# Designing a minibinder for a putative restriction endonuclease domain

A tryptophan on one of the target's helices is the landmark of this site, which also takes in a neighboring β-strand. The target is a putative restriction endonuclease domain-containing protein from Oscillatoriophycideae, and the binder has 65 residues. All structures and binding outcomes here are computed predictions, not measurements.

Target sequence: MLQTPTTPESQTLLLELPTSIALSVTPEQFTALAAANRDLRLERTSQGELIVNPPAGWETGEQNWKIAGELYLWWRNTGEIGKVFDSSTGFTLPNGAIRSPDASWVSQNRWEALTPEDKITFPKICPDFVVVYNQQSRQDLSNQLQNAFT

Starting binder: MPRREPVTFDRGDYEFIFFLDPDNEIEPEPYGDNLLLRFPNGSMFLIFEDGSMKLLTEDEARYFQ

In silico complex, binder last:
Amino acid sequence: MLQTPTTPESQTLLLELPTSIALSVTPEQFTALAAANRDLRLERTSQGELIVNPPAGWETGEQNWKIAGELYLWWRNTGEIGKVFDSSTGFTLPNGAIRSPDASWVSQNRWEALTPEDKITFPKICPDFVVVYNQQSRQDLSNQLQNAFT
Amino acid sequence: MPRREPVTFDRGDYEFIFFLDPDNEIEPEPYGDNLLLRFPNGSMFLIFEDGSMKLLTEDEARYFQ
């Protein structure tokens, strides 16, 4: 008896990658994956490798919230100039990476210089102020942000 | 068009990274074991040794003017 999978959304397949294997995706493929997997914290390296981040632990989550809150208060109290973003925001960096700092700010002038196309989904910009929680495994994020224009 | 080299500071488990340019002169200054950041509008953050960050009040910021 022959059966075909029957779902309007298809059956969901969960793929667990060994740490020794990296999946490479184009920026367009990354965007599609991120849209399909909104509960995952996905990033892309400058080499195109897909990164799946675990949830933050409670201590990091509390401290990240407070840092983002202080940045928000600054922005709110100083005329709401530029844009502030939390850890869920991805930025398309000039070196091709798509990364999510834990908190960030983009100056008004640089934000206004972006075309509407540059702003779609993951803005094509490296923020002007960035905070990154550094676990050992995320040291490369800081280096990619520092090298985004090299 | 190249940007200025990024400025990076580590405090606790956090790294604070910013890019200097004419419209966005964030100026870092060590203050004991902490870091004082001055933003272009005169606002200031104090970043503590453990990586926590506090926006200074206007009265506090005037102390550092």
């Amino acid at each position: 008896m022959l059966q075909t999978p029957t779902t309007p959304e298809s059956q969901t397949l969960l793929l667990e990658l060994p740490t020794s294997i990296a999946l490479s995706v184009t920026p367009e493929q990354f965007t599609a994956l991120a849209a399909a997997n909104r509960d995952l914290r996905l990033e892309r390296t400058s080499q195109g490798e897909l990164i799946v981040n675990p949830p933050a632990g409670w201590e990091t989550g509390e401290q990240n919230w407070k840092i983002a809150g202080e940045l928000y208060l600054w922005w709110r109290n100083t005329g709401e100039i530029g844009k502030v973003f939390d850890s869920s925001t991805g930025f398309t960096l000039p070196n091709g990476a798509i990364r999510s700092p834990d908190a960030s700010w983009v100056s008004q002038n640089r934000w206004e210089a972006l075309t509407p196309e540059d702003k779609i989904t993951f803005p094509k910009i490296c923020p002007d102020f960035v905070v990154v929680y550094n676990q050992q495994s995320r040291q490369d994020l800081s280096n990619q942000l520092q090298n985004a224009f090299t | 068009m190249p940007r200025r080299e990024p400025v990076t500071f580590d405090r606790g488990d956090y790294e604070f990274i910013f890019f200097l340019d004419p419209d966005n002169e964030i100026e870092p200054e060590p203050y004991g074991d902490n870091l004082l950041l001055r933003f272009p509008n005169g606002s200031m953050f104090l970043i503590f040794e453990d990586g926590s960050m506090k926006l200074l009040t206007e009265d506090e910021a005037r102390y550092f003017q």

Each candidate is built from the best design so far, called the parent, and compared with it. Mutated residues are the binder's, and the partners they touch are the target's.

## The paired strands and their flanks

Are Ile17→Pro, Phe18→Met, Phe45→Tyr and Leu55→Ile neutral together? Ile17 pairs its backbone with Val130, Phe18 touches Phe129, and Phe45 and Leu55 meet Trp74.

Result: No, predicted binding is far worse, with no reliable complex. Proline lacks a backbone NH, so it may disrupt strand pairing.

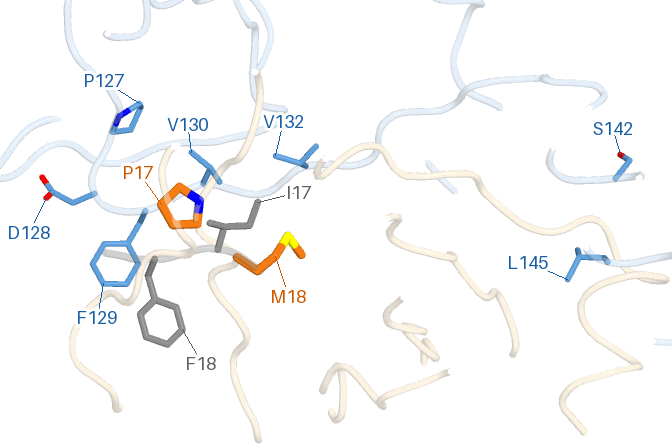
Ile17→Pro and Phe18→Met near Phe129 and Val130, with old side chains gray, new ones orange and target residues blue. Throughout, dashed lines are the polar contacts of just the one model drawn; the text counts only contacts that most of the models share.

If the binder carried Asp23→Ala, Asn24→Thr, Phe39→Tyr and Met53→Leu, would binding strengthen? Asp23 grazes Asn109, Asn24 hydrogen-bonds to Asp128, Phe39 touches Trp74 and Phe129, and Met53 meets Ile67.

Result: No, it is predicted to weaken greatly. No dependable pose emerges, leaving the cause unclear.

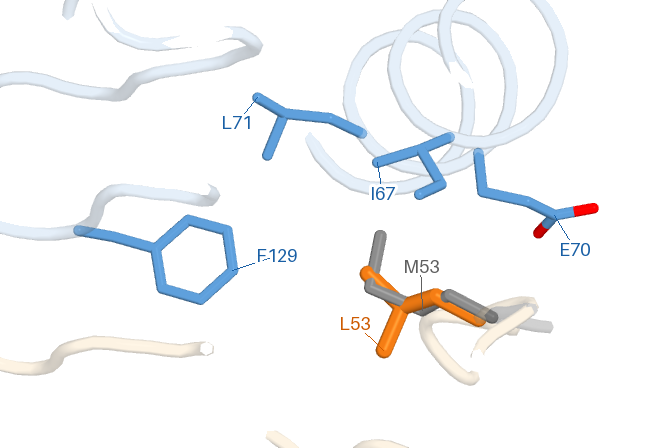
Met53→Leu beside Ile67, Glu70 and Leu71.

Would Tyr14→Ile, Leu37→Phe, Phe45→Tyr and Leu55→Ala make the complex more or less stable? Tyr14 lies against Ile67, Val131 and Tyr133 and hydrogen-bonds to Asn64. Leu37 touches Phe129, while Phe45 and Leu55 meet Trp74.

Result: Far less stable in the model, which cannot place the binder with confidence. Losing tyrosine's broad ring and hydroxyl may contribute.

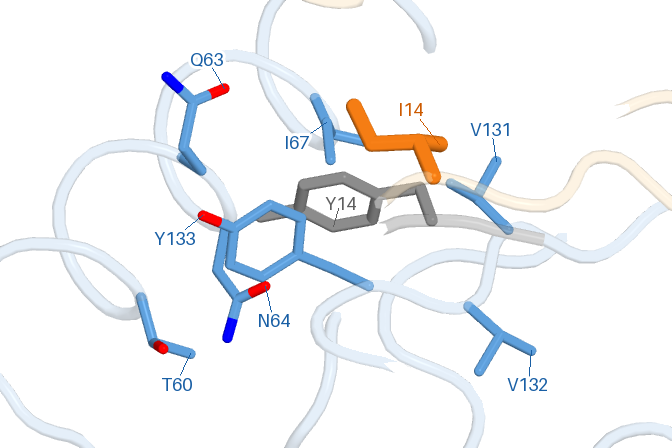
Tyr14→Ile among Asn64, Ile67 and Tyr133.

What happens with Pro6→Ile, Phe16→Leu, Ile17→Leu and Asn24→Glu? Pro6 touches Gln146, Phe16 Val131, and Ile17 Ser142 and Leu145; Asn24 bonds to Asp128.

Result: Predicted binding gets much weaker, with no settled pose. Glu24 might repel Asp128, and leucine favors strands less than isoleucine does.

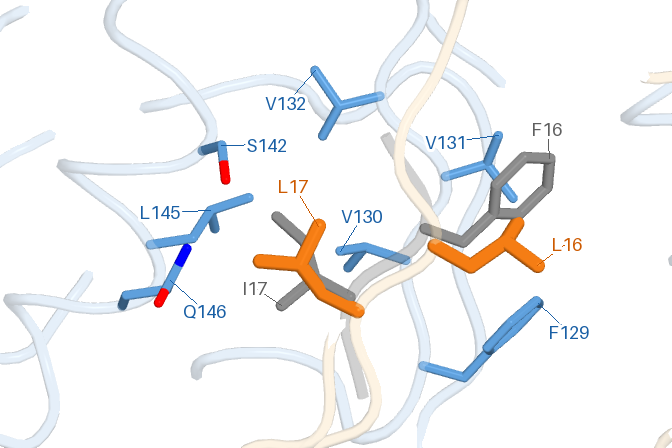
Ile17→Leu and Phe16→Leu near Val130, Val131 and Leu145.

## The strand edge and the helix face

Do Glu15→Asp and Phe45→His enhance binding? Glu15 pairs its backbone with Val132 and hydrogen-bonds to Ser142. Phe45 rests on Glu70, Leu71 and Trp74.

Result: No, they reduce predicted binding. Asp15 keeps the old bonds. His45 hydrogen-bonds to Trp74 but leaves Glu70 and Leu71, and binder Leu37, Met53 and Leu55 lose packing, despite gains at Ile17 and Ile26. A polar ring probably suits this greasy patch poorly.

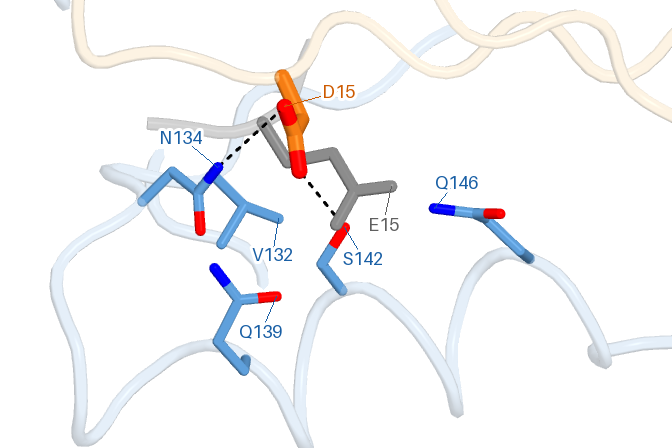
Glu15→Asp near Val132 and Ser142.

If Ile26→Gly, Ser43→Ala, Phe45→Ala and Leu55→Lys were the only differences, would binding remain the same? Ile26 grazes Phe129 and Ser43 grazes Trp74, which Phe45 and Leu55 both cover.

Result: No, predicted binding falls sharply and the pose is uncertain. Stripping hydrophobic cover from Trp74 is a plausible cause.

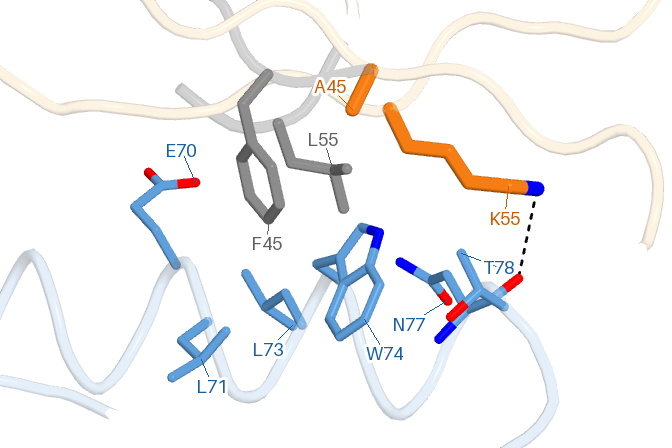
Leu55→Lys and Phe45→Ala around Leu73 and Trp74.

Is combining Phe16→Ala, Phe18→His, Asp23→Glu and Ser43→Glu neutral? The phenylalanines touch Val131 and Phe129 respectively; Asp23 and Ser43 only brush the target.

Result: No, it is predicted to be very detrimental, yielding no trustworthy complex. The target's hydrophobic strand probably needs nonpolar cover.

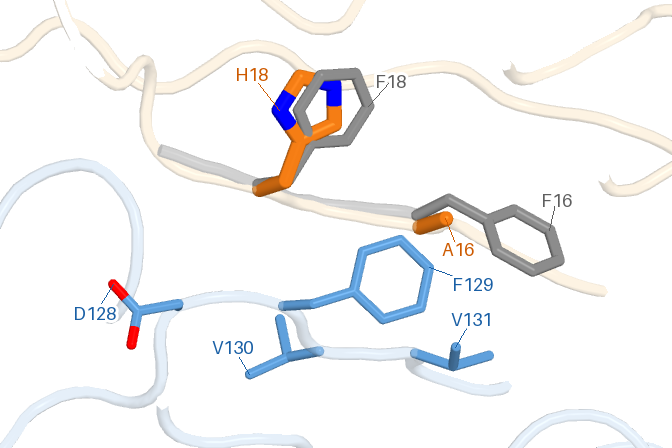
Phe16→Ala and Phe18→His opposite Phe129 and Val131.

With Glu15→Val and Leu55→Tyr, would binding get stronger? Glu15 bonds to Val132 and Ser142. Leu55 touches Leu73 and Trp74, and its backbone bonds to Glu70.

Result: Yes, it is predicted to strengthen, and this candidate becomes the parent. Val15 keeps the backbone pairing but loses Ser142. Tyr55 retains leucine's contacts and adds packing on Glu70 and Asn77. Its wider coverage may explain the gain, though neither mutation is tested alone.

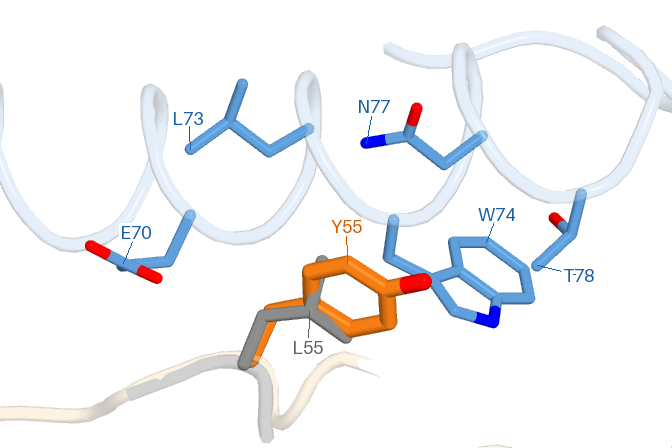
Leu55→Tyr along Glu70, Leu73, Trp74 and Asn77.

## Between helix and sheet

Would Asp21→Leu and Met53→Lys raise or lower the complex's stability? Asp21 sits near the like-charged Asp128, and Met53 now touches Ile67, Leu71 and Phe129.

Result: Modelled stability is far lower, with no convincing pose. Burying lysine's charge probably outweighs any relief from repulsion.

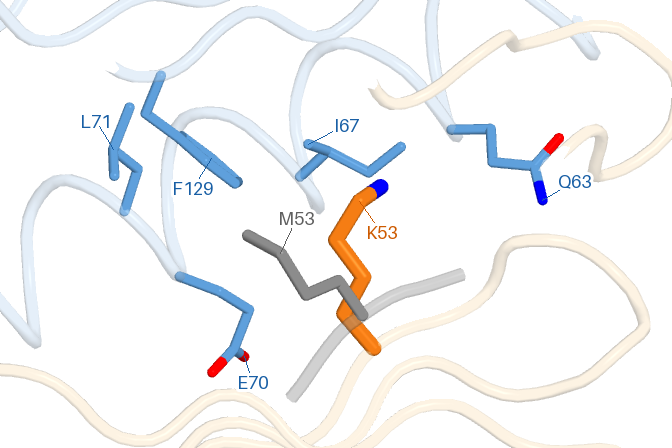
Met53→Lys, overlaid on the parent's pose, near Ile67, Leu71 and Phe129.

What do Tyr14→Lys, Asn41→Leu, Phe45→Leu and Met53→Asp do to binding? Tyr14 bonds to Asn64 and, like Met53, touches Ile67. Asn41 grazes Thr78, and Phe45 meets Leu71 and Trp74.

Result: Predicted binding gets much weaker, and placement is unreliable. Charges at 14 and 53 would both face hydrophobic surface, a likely penalty.

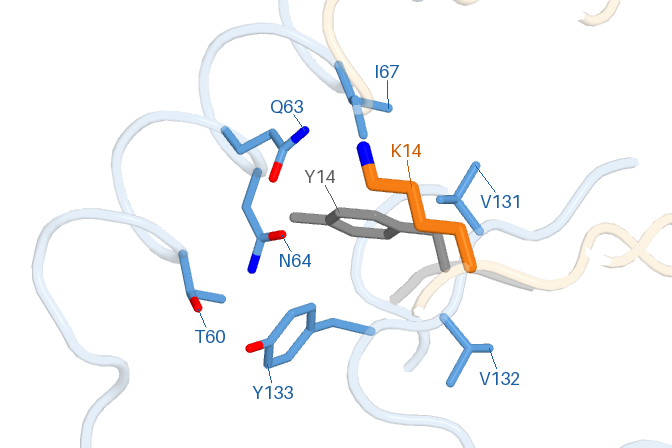
Tyr14→Lys, overlaid on the parent's pose, near Asn64, Ile67 and Tyr133.

Does the variant with Thr8→Ser, Tyr14→Met, Phe16→Pro and Phe39→Val enhance binding? Thr8 has no lasting contact here, Tyr14 and Phe16 share Val131, and Phe39 touches Trp74.

Result: No, computed binding drops steeply, without a credible pose. Lost aromatic packing and a proline within the strand could each be responsible.

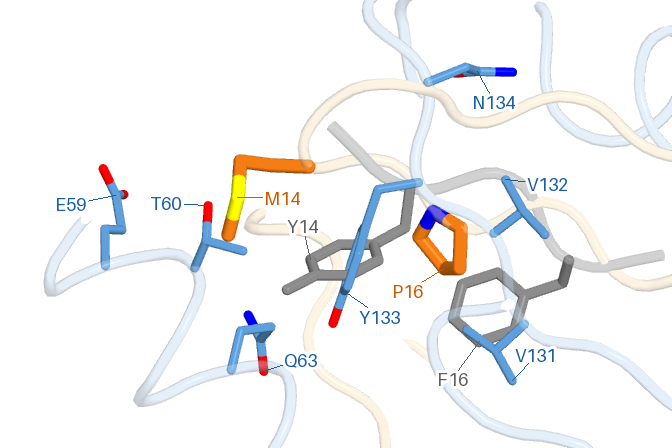
Tyr14→Met and Phe16→Pro near Val131 and Tyr133.

If only Pro2→Glu, Asp10→Lys, Phe45→Ile and Ile47→Val changed, would binding remain the same? Phe45 touches Leu71 and Trp74; the others have no persistent partners.

Result: No, predicted binding rises greatly, making this the parent. Ile45 keeps Trp74, Glu2 grazes Phe149, Lys10 grazes Asn134, and Val47 stays clear. Binder Phe16, Ile26 and Met53 gain packing on Phe129, Trp105 and Glu70 respectively. Strand-favoring isoleucine may help the sheet settle, but the contacts do not single out a cause.

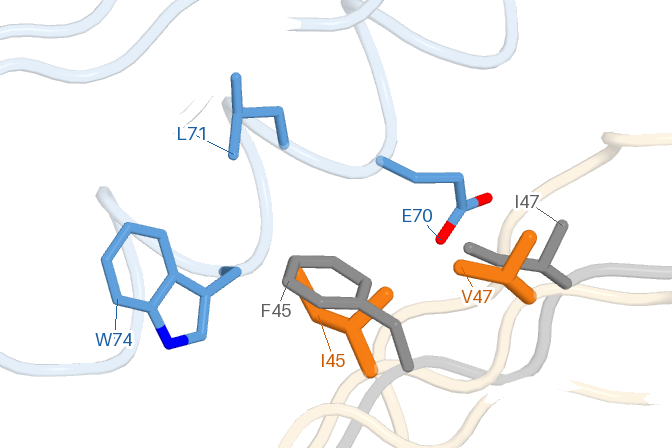
Phe45→Ile and Ile47→Val near Glu70, Leu71 and Trp74.

Are Ile17→Val, Phe39→Tyr, Asn41→Asp and Met53→Tyr neutral as a set? Ile17 meets Val130 and Leu145, Phe39 touches Trp74, Asn41 grazes Thr78, and Met53 lies against Ile67, Glu70 and Leu71.

Result: No, they are predicted to be highly detrimental, leaving the pose unresolved. Tyrosine may fit poorly where flexible methionine sits, though the others could matter too.

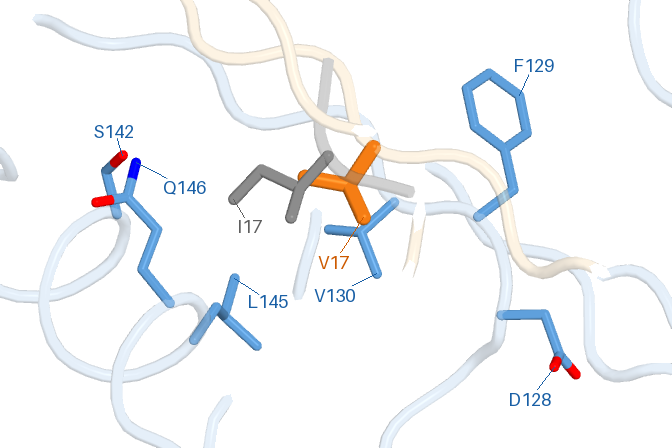
Ile17→Val, overlaid on the parent's pose, near Val130 and Leu145.

## The strand's polar end and the rim

If the binder carried Phe9→Tyr, Val15→Asp, Ile26→Leu and Leu37→Ile, would binding strengthen? Phe9 has no steady partner, Val15 meets Val132 and Asn134, Ile26 touches Trp105, and Leu37 grazes Phe129.

Result: Yes, predicted binding strengthens, and all these mutations carry forward. Asp15 hydrogen-bonds to Asn134 and Ser142, Leu26 adds Asp128, Ile37 rests on Phe129, and Tyr9 stays clear. Binder Phe39 and Pro40 gain Trp105 as binder Asn24 loses it. The gain may be shared; Asp15's earlier setback came alongside His45.

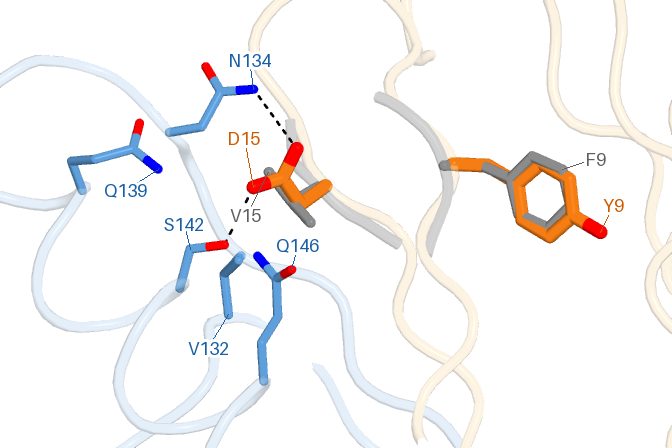
Val15→Asp and Phe9→Tyr, with target Val132, Asn134 and Ser142.

Would Asp15→Glu and Lys54→Leu leave the complex more or less stable? Asp15 packs against Val132 and Asn134 and bonds to both, as well as Ser142. Lys54 grazes Glu70.

Result: Less stable, by prediction. Glu15 adds a hydrogen bond to Gln146 but loses the packing, and binder Phe39 and Pro40 leave Trp105. Leu54 still only brushes Glu70. The longer acid may fit less snugly, or losing lysine's charge near Glu70 may matter.

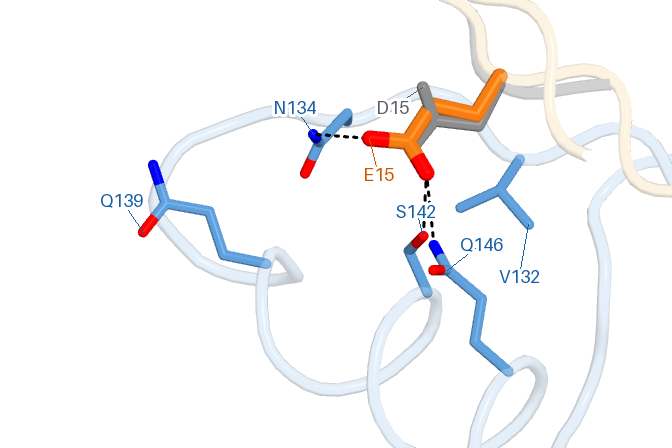
Asp15→Glu near Asn134, Ser142 and Gln146.

What happens if we go with Arg3→Lys and Glu49→Pro? Arg3 skims Phe149, and Glu49 has no regular partner.

Result: Predicted binding is roughly unchanged, so the parent stays. Lys3 also skims Phe149, Pro49 stays clear, and binder Asn41 picks up Ile81. These loop positions probably contribute little.

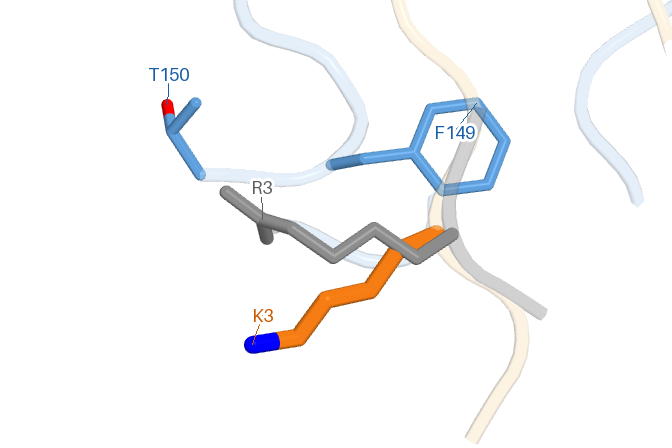
Arg3→Lys beside Phe149 and Thr150.

Do Arg3→Tyr, Pro6→Ala, Phe18→Tyr and Ser43→Arg enhance binding? Arg3 grazes Phe149, Pro6 touches Gln146, Phe18 meets Phe129, and Ser43 now hydrogen-bonds to Trp74 beside Thr78.

Result: No, they greatly reduce predicted binding, and no firm pose is found. Arginine may be too bulky for serine's place.

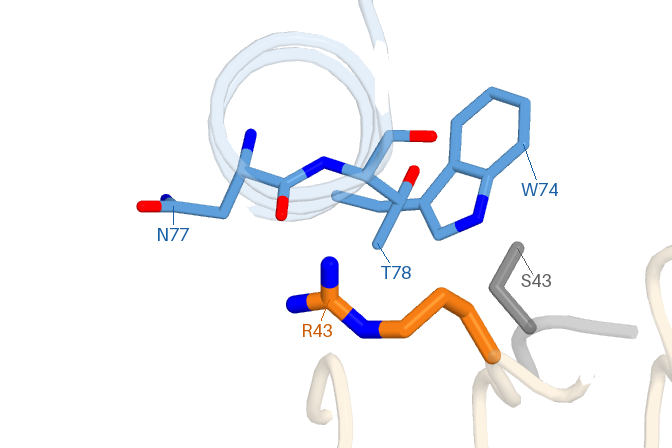
Ser43→Arg, overlaid on the parent's pose, near Trp74 and Thr78.

## The whole interface

The best design is the candidate that introduces Phe9→Tyr, Val15→Asp, Ile26→Leu and Leu37→Ile. It inherits Glu2, Lys10, Ile45, Val47 and Tyr55. Its modelled interface is confident, and its predicted binding is far better than the starting binder's.

Final binder: MERREPVTYKRGDYDFIFFLDPDNELEPEPYGDNLLIRFPNGSMILVFEDGSMKYLTEDEARYFQ

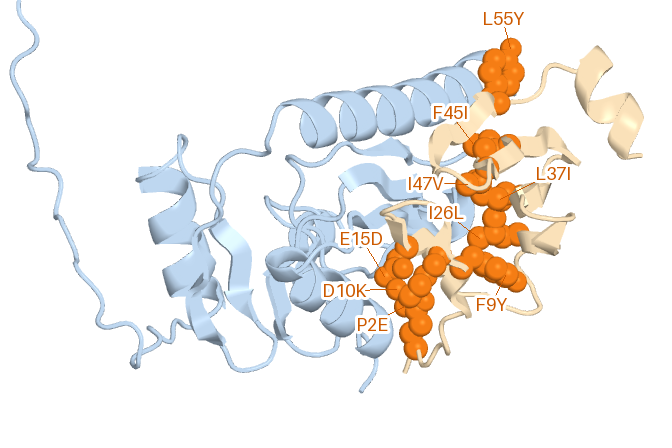
The final complex, with the target pale blue, the binder pale orange and side chains that differ from the start as orange spheres.

## What this target wants

The predictions favor a binder strand whose backbone at positions 15, 17 and 19 pairs with target Val132, Val130 and Asp128. Along it, they favor aromatic binder residues: Tyr14 against target Asn64, Ile67 and Tyr133, and Phe16 and Phe18 over target Phe129 and Val131. Position 15 tolerates several side chains, with aspartate's short reach to target Asn134 and Ser142 present in the best design.

Around target Trp74, they favor hydrophobic cover from binder Phe39, Ile45 and Tyr55, plus a small hydrogen-bonding Ser43. Flexible, nonpolar binder Met53 suits target Ile67 and Leu71, while binder Leu26 and Ile37 cover target Trp105 and Phe129.

The predictions disfavor proline in the pairing strand, charges at binder positions 14, 43 and 53, and small or polar side chains at 45. Because every candidate combines mutations, these preferences for individual positions remain inferences.